The target is the lipocalin/cytosolic fatty-acid binding domain-containing protein from Rhodobacterales, and the binder is a nanobody.

Target sequence: MLKRALLILPLLAACAAPPGPSLRDAAAPISSNAAFDAGRFADVWHVVATYGSEARCGPLAETWVVTGPRRYQVTGTGCGPNGARAFATEARVTGPGRIARTGLAGPEEFWVLWVDADYRIAVIGTPSGRFARVLSRSPGARGDLMQAARDVLRFNGYDPAGLIPI

Starting binder sequence: QVQLQESGGGLVQAGGSLRLSCAASAALSSFSLVGWYRQAPGKERAAAAAAISDGSTLAADSVKGRFTISRDNAKNTVYLQMNSLKPEDTAVYYCAAGRPGSSPMEYWGQGTQVTVSS

A model of the two together, with the target as the first chain:
């Protein structure tokens, strides 16, 4: 291997996953909700808390309409580069509590980490740690449900201190 | 002030089982989450399993199907049943609890050692 190979091959071994801008500890385990019910997850969700620059967009909401087995049409307001914008996307269930969709910032592995027994509040995360959101059926959430949501986030490797109510 | 006390750790052969207990000095219903964290040698503390106040449970993928969390509200005790143990499960296991509010996990036990020999 020539000088060019020395620059590449050691770097491939030394290119062990550079830390991306992640909101979670990549070494921590993360799990989606194995008992997830796609039908019960449908209808209106408000984003009542989020991490990072997404919080700058203020209140966000989206409506999930079942369009087929393991599929939804999602419409609502998302956070784009210039602020809150209307969006629409297909969302596909790829496993228990695991949903693939395309947000305004590109593809999302939308994992439902937890949802309460009555499907009133949900915690959303992703293995890459690029985002996390707390969803509620109403524009606000009770303090006890918000604390439970923070505990779920910490369980899945997020720092709950970074969660911003909106 | 709330105290959490773990017990049930020890040495076990791979494939074996252990049951950890966590006795709380306050009612379990006062917590939004009670759970188990573990710290393997040279690793950061990581979540293993937890019980949410609404009756749901959380588990890390590495322990799903092998570890079961449960609670006995009359005894203010949370249990971790660990089955099909692997050497990779060797760690100090900590009980932790969080009350409703703005704080992260507020209360921690001293930890109990689990060692799984091959």
């Amino acid at each position: 291997m020539l000088k060019r190979a020395l620059l590449i091959l050691p770097l491939l071994a030394a290119c062990a996953a550079p830390p991306g801008p992640s909101l979670r500890d990549a070494a921590a385990p993360i799990s989606s909700n194995a008992a997830f019910d796609a039908g019960r997850f449908a209808d209106v969700w408000h984003v009542v808390a989020t991490y990072g620059s997404e919080a700058r967009c203020g209140p966000l909401a989206e409506t999930w309409v079942v369009t087929g087995p393991r599929r939804y049409q999602v419409t609502g307001t998302g956070c784009g580069p210039n602020g809150a914008r209307a969006f629409a996307t297909e969302a596909r269930v790829t496993g228990p509590g695991r949903i693939a969709r395309t947000g305004l910032a590109g593809p999302e592995e939308f994992w439902v980490l937890w949802v309460d027994a009555d499907y009133r509040i949900a915690v959303i995360g992703t293995p890459s740690g690029r985002f996390a959101r707390v969803l509620s059926r109403s524009p606000g959430a009770r303090g006890d449900l918000m604390q439970a949501a923070r505990d779920v986030l910490r369980f899945n490797g997020y720092d709950p201190a970074g969660l911003i109510p909106i | 002030q709330v105290q959490l006390q773990e017990s049930g750790g020890g040495l076990v052969q791979a494939g074996g089982s252990l049951r950890l207990s966590c006795a709380a000095s306050a009612a379990l219903s006062s917590f939004s989450l009670v759970g188990w964290y573990r710290q393997a040698p040279g690793k950061e503390r990581a979540a293993a399993a937890a019980a949410i106040s609404d009756g749901s449970t959380l588990a890390a993928d590495s322990v799903k199907g092998r570890f079961t969390i449960s609670r006995d509200n009359a005894k203010n005790t949370v249990y971790l049943q660990m089955n099909s143990l692997k050497p990779e499960d060797t760690a100090v296991y900590y009980c932790a609890a969080g009350r409703p509010g703005s704080s992260p996990m507020e209360y921690w036990g001293q930890g109990t050692q689990v060692t799984v020999s091959s």

Every structure here is computed rather than measured, and so is every effect on binding, which is judged from how a structure prediction model rated the interface.

The starting design serves as the first template, and the first candidate carries the substitution S56G in CDR2, counting residues sequentially along each chain. Applied to the template, S56G is predicted to disfavor binding. In the template, the binder's S56 hydrogen-bonds to the target's W114 and lies against it. Glycine has no side chain with which to do either, which probably accounts for the loss, although the variant's own pose is too uncertain to show its contacts. The template stays as it was.

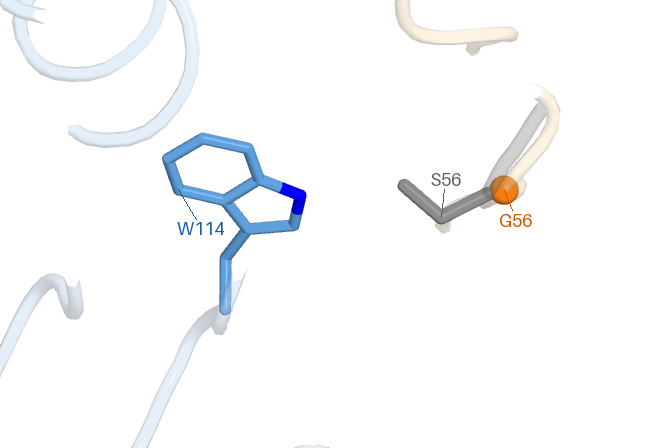
Close-up of S56G laid onto the earlier design's pose, with the old side chain gray, the new one orange and the target's W114 blue. Each close-up shows one of several predicted models, with close polar atoms joined by dashes; only those that persist from model to model count as bonds in the text.

The next candidate carries L58H, also in CDR2. Against the template, L58H is predicted to leave a much poorer binder. The binder's L58 sits among the target's W114, V152 and F155, a largely nonpolar set of neighbors. Histidine is more polar than leucine and likely suits that setting less well. No reliable placement emerges for the variant, and the substitution is not carried forward.

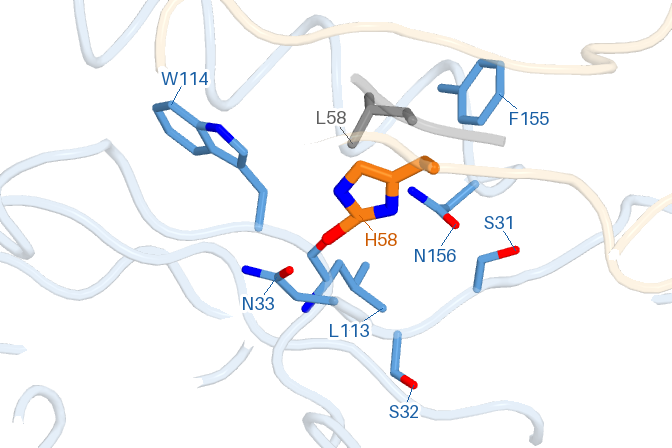
Close-up of L58H with the target's S31, S32, N33, L113, W114, F155 and N156.

The third candidate returns to position 56 with S56N. Seemingly, its predicted affinity for the target is far lower than the template's. Asparagine, unlike glycine, can still form hydrogen bonds, so keeping a polar group is evidently not enough. It is also larger than serine, and the extra size may not fit beside the target's W114. Its interface cannot be read with confidence, and the template is retained.

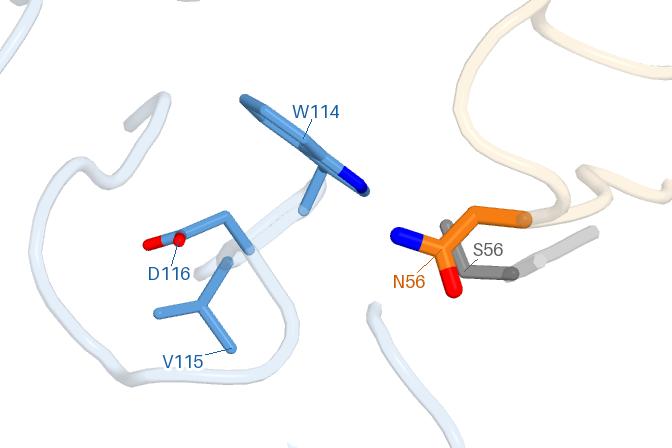
Close-up of S56N with the target's W114, V115 and D116.

The fourth candidate carries A59I, at the end of CDR2. In this variant, the bond with the target is predicted to be weaker than in the template. The binder's A59 makes its contact through its backbone, which hydrogen-bonds to the target's S31. Isoleucine retains a backbone able to do the same, so the likelier problem is its much bulkier side chain. The model does not settle on a dependable pose, and alanine remains.

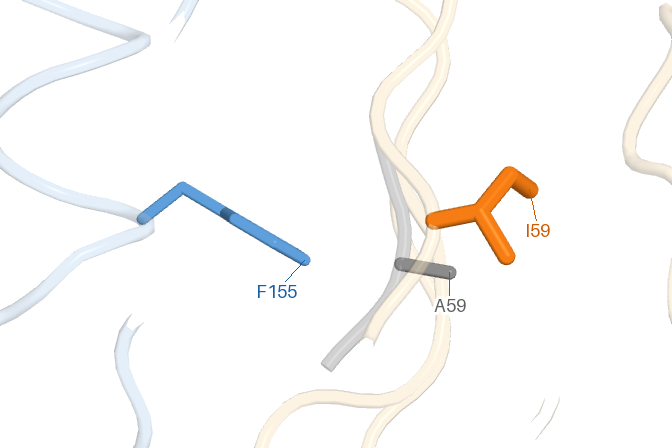
Close-up of A59I with the target's F155.

The fifth candidate carries I52E in CDR2. By the model's reckoning, I52E renders the binder far less sticky toward the target. The binder's I52 lies against the target's W114, a large aromatic residue. Glutamate replaces a nonpolar side chain with a charged one, which is probably a poor exchange at such a contact. The variant's arrangement at the interface is left unresolved, and isoleucine stays in the template.

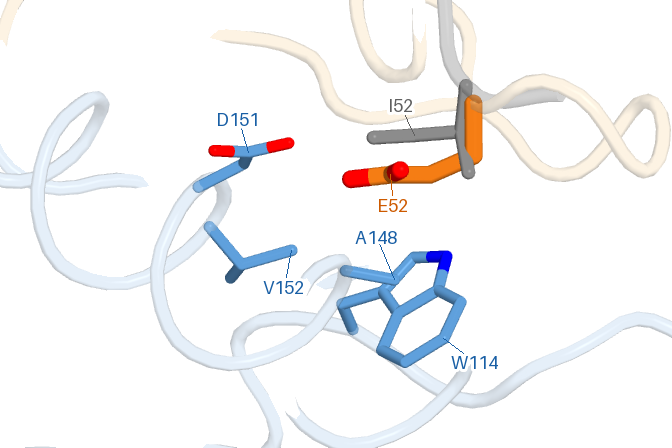
Close-up of I52E with the target's W114, A148, D151 and V152.

The sixth candidate tests L58F. It seems that L58F, when placed in the template, is predicted to be strongly unfavorable to binding. Phenylalanine is nonpolar, as leucine is, and might be expected to suit the target's W114, V152 and F155. Polarity therefore cannot explain this result as it might explain that of histidine. The larger aromatic ring may simply demand more room than the site offers. Again the pose is unreliable, and L58 is kept.

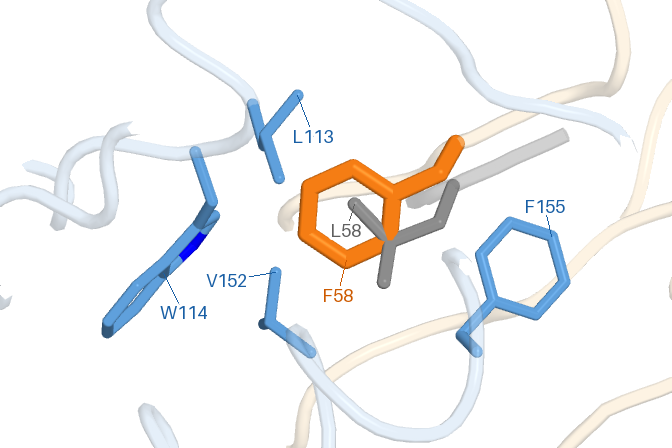
Close-up of L58F with the target's L113, W114, V152 and F155.

The seventh candidate moves to CDR3 with M105R. Applied to the template, M105R is predicted to disfavor binding strongly. The binder's M105 rests against the target's R154. Arginine puts a second positive charge beside that residue, and repulsion between the two is a reasonable inference. The new contacts cannot be trusted enough to confirm it, and the template does not change.

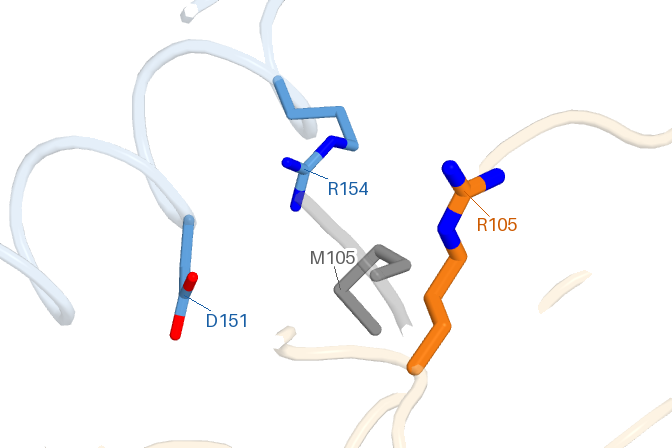
Close-up of M105R with the target's D151 and R154.

The eighth candidate puts an uncharged aromatic residue at the same position, M105Y. Against the template, M105Y is predicted to leave a poorer binder, though the setback is smaller than with arginine. Tyrosine brings no like charge toward the target's R154, so repulsion cannot be the whole story at position 105. The known contact does not explain the loss, and the variant's own pose is too doubtful to help. Methionine is retained.

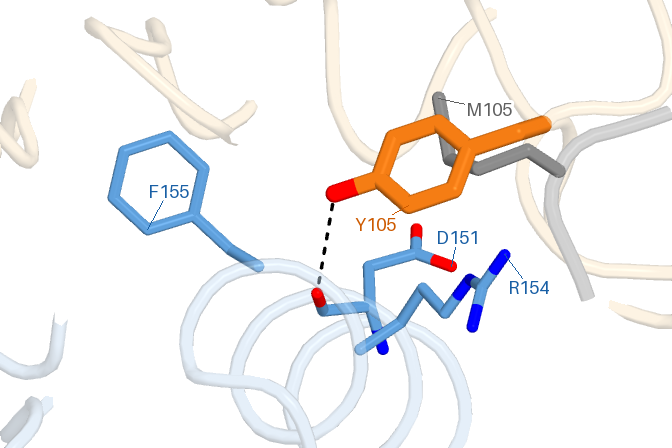
Close-up of M105Y with the target's D151, R154 and F155.

The ninth candidate carries L58P. Seemingly, its predicted affinity for the target is far lower than the template's. Proline is nonpolar but smaller than leucine, so it probably fills the space beside the target's W114, V152 and F155 less well. With histidine, phenylalanine and proline all tried, no replacement for L58 is predicted to match it. This variant, too, lacks a dependable pose, and it is set aside.

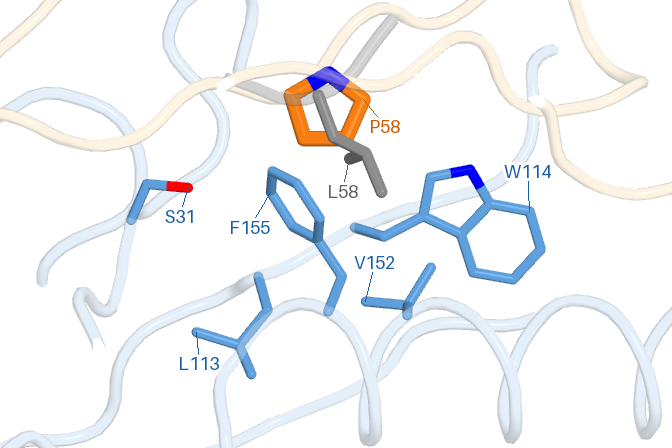
Close-up of L58P with the target's S31, L113, W114, V152 and F155.

The tenth candidate carries A50Q, at the start of CDR2. In this variant, the bond with the target is predicted to be much weaker than in the template. The binder's A50 is a small nonpolar residue lying against the target's F155. Glutamine is both larger and more polar, and either property could disturb that contact; the result does not separate them. The variant's interface remains uncertain, and A50 stays.

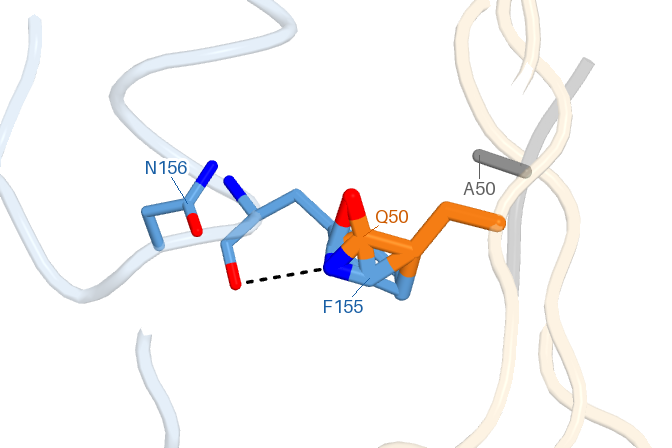
Close-up of A50Q with the target's F155 and N156.

The eleventh candidate carries I52F. By the model's reckoning, I52F renders the binder far less sticky toward the target. An aromatic side chain might seem a natural partner for the target's W114, yet this one is predicted to fare badly. Since phenylalanine is uncharged, the charge blamed for glutamate's failure does not apply; its greater size is a plausible cause. The contacts cannot be read reliably, and isoleucine is kept.

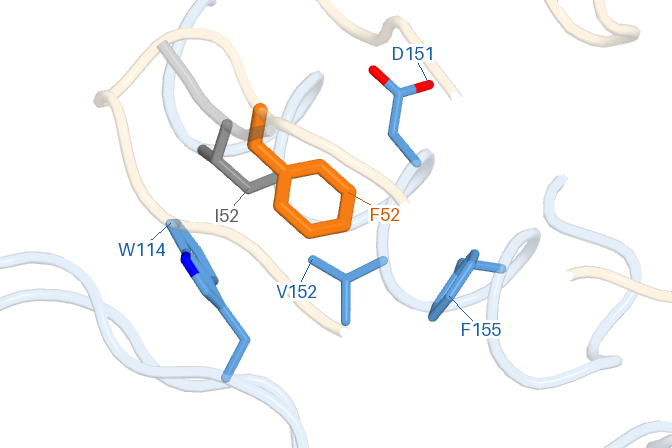
Close-up of I52F with the target's W114, D151, V152 and F155.

The twelfth candidate tries I52L at the same position. It seems that I52L, when placed in the template, is predicted to be strongly favorable to binding. Leucine has the same size and nonpolar character as isoleucine but a different shape, and it still lies against the target's W114. Elsewhere, the binder's K64 gains a hydrogen bond to the target's S31, while the backbone of the binder's D61 loses one to the same residue. These modest changes do not fully explain so large a gain. I52L is carried forward into a new template.

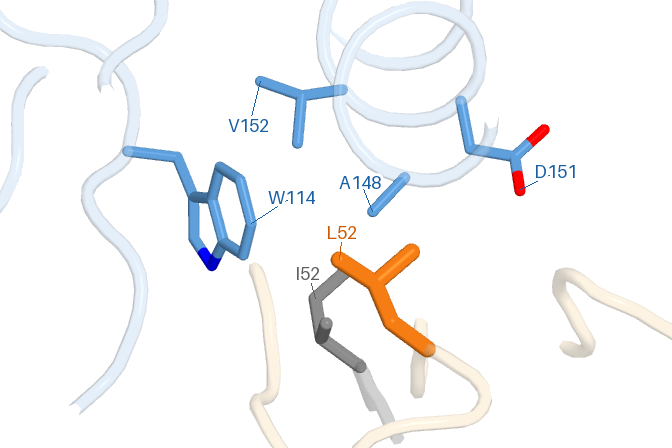
Close-up of I52L with the target's W114, A148, D151 and V152.

The thirteenth candidate adds L33M, in CDR1. Applied to the template, L33M is predicted to favor binding. The binder's L33 lies against the target's D151; methionine keeps that contact and also reaches the target's F155. The added contact between two nonpolar side chains plausibly contributes to the gain. M33 joins L52 in the template.

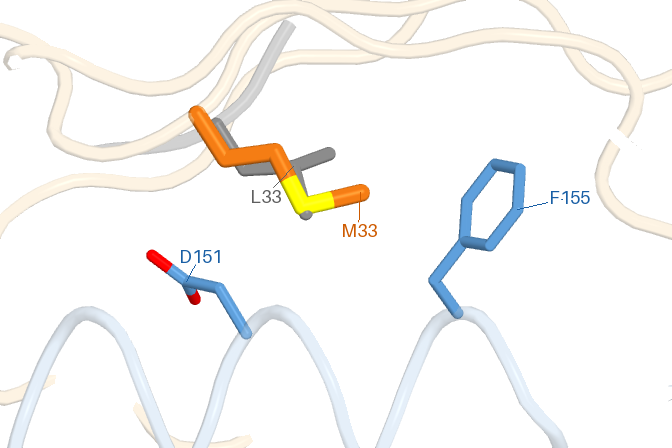
Close-up of L33M with the target's D151 and F155.

The fourteenth candidate adds G98A, in CDR3. Against the template, G98A is predicted to leave a better binder. G98 has no steady contact with the target, and the alanine that replaces it only grazes the target's R154. So slight a contact hardly explains the improvement, and its cause remains open. A98 is nevertheless carried forward with L52 and M33.

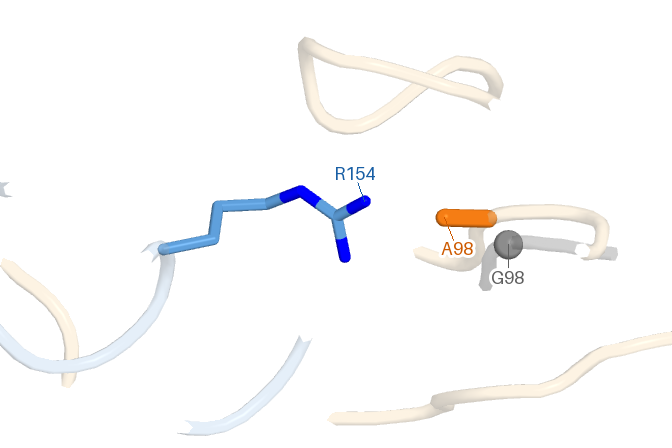
Close-up of G98A with the target's R154.

The fifteenth candidate returns to position 52, now with L52F. Seemingly, its predicted affinity for the target is far lower than the template's. In the current template, the binder's L52 lies against the target's A148 and D151. Phenylalanine is larger than the leucine it replaces, and its size may again be the difficulty, as it may have been when it replaced isoleucine. No trustworthy pose is available to test this, and L52 is retained.

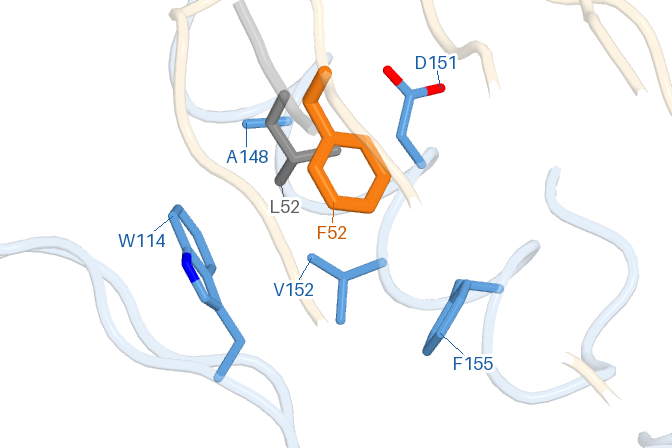
Close-up of L52F with the target's W114, A148, D151, V152 and F155.

The best design overall therefore combines I52L, L33M and G98A, and is predicted to bind far better than the starting design.

Final binder sequence: QVQLQESGGGLVQAGGSLRLSCAASAALSSFSMVGWYRQAPGKERAAAAAALSDGSTLAADSVKGRFTISRDNAKNTVYLQMNSLKPEDTAVYYCAAARPGSSPMEYWGQGTQVTVSS

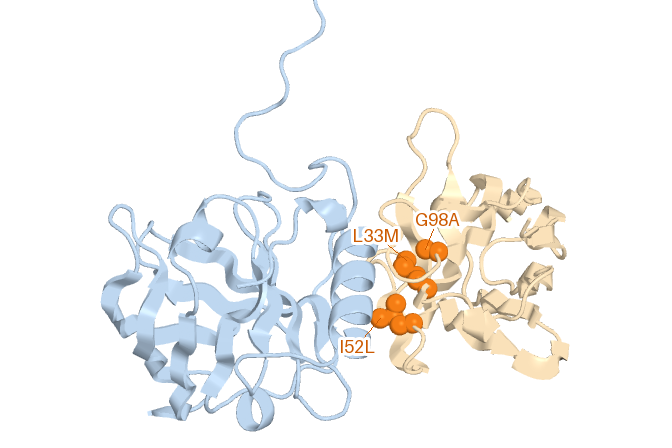
The whole final complex, with the target pale blue, the binder pale orange and the side chains that differ from the start shown as orange spheres.

Taken together, the predictions favor a compact, nonpolar CDR2 surface against the target's W114, A148, D151, V152 and F155. Position 52 calls for leucine: isoleucine is predicted to be much weaker, and glutamate and phenylalanine weaker still than isoleucine. Position 58 also favors leucine, with polar, larger aromatic and smaller rigid replacements all disfavored. Position 50 appears to need a small nonpolar residue, though only glutamine has been tried there. Position 56 favors serine, small but able to hydrogen-bond to W114, and position 59 favors alanine over bulky isoleucine.

In CDR1, methionine at position 33 is preferred to leucine and reaches both D151 and F155. In CDR3, methionine at position 105 is favored beside R154, where a positive charge is best avoided and tyrosine also does worse. Alanine at position 98 is favored over glycine, for reasons the contacts leave unclear.

Other contacts in the final model are untested by substitution, so their importance is only inferred. The binder's D61 forms a salt bridge with the target's R98, which suits an acidic side chain, and its S103 hydrogen-bonds to the target's D159. The binder's E44, by contrast, lies close to the target's D25, a pairing of like charges that is generally worth avoiding.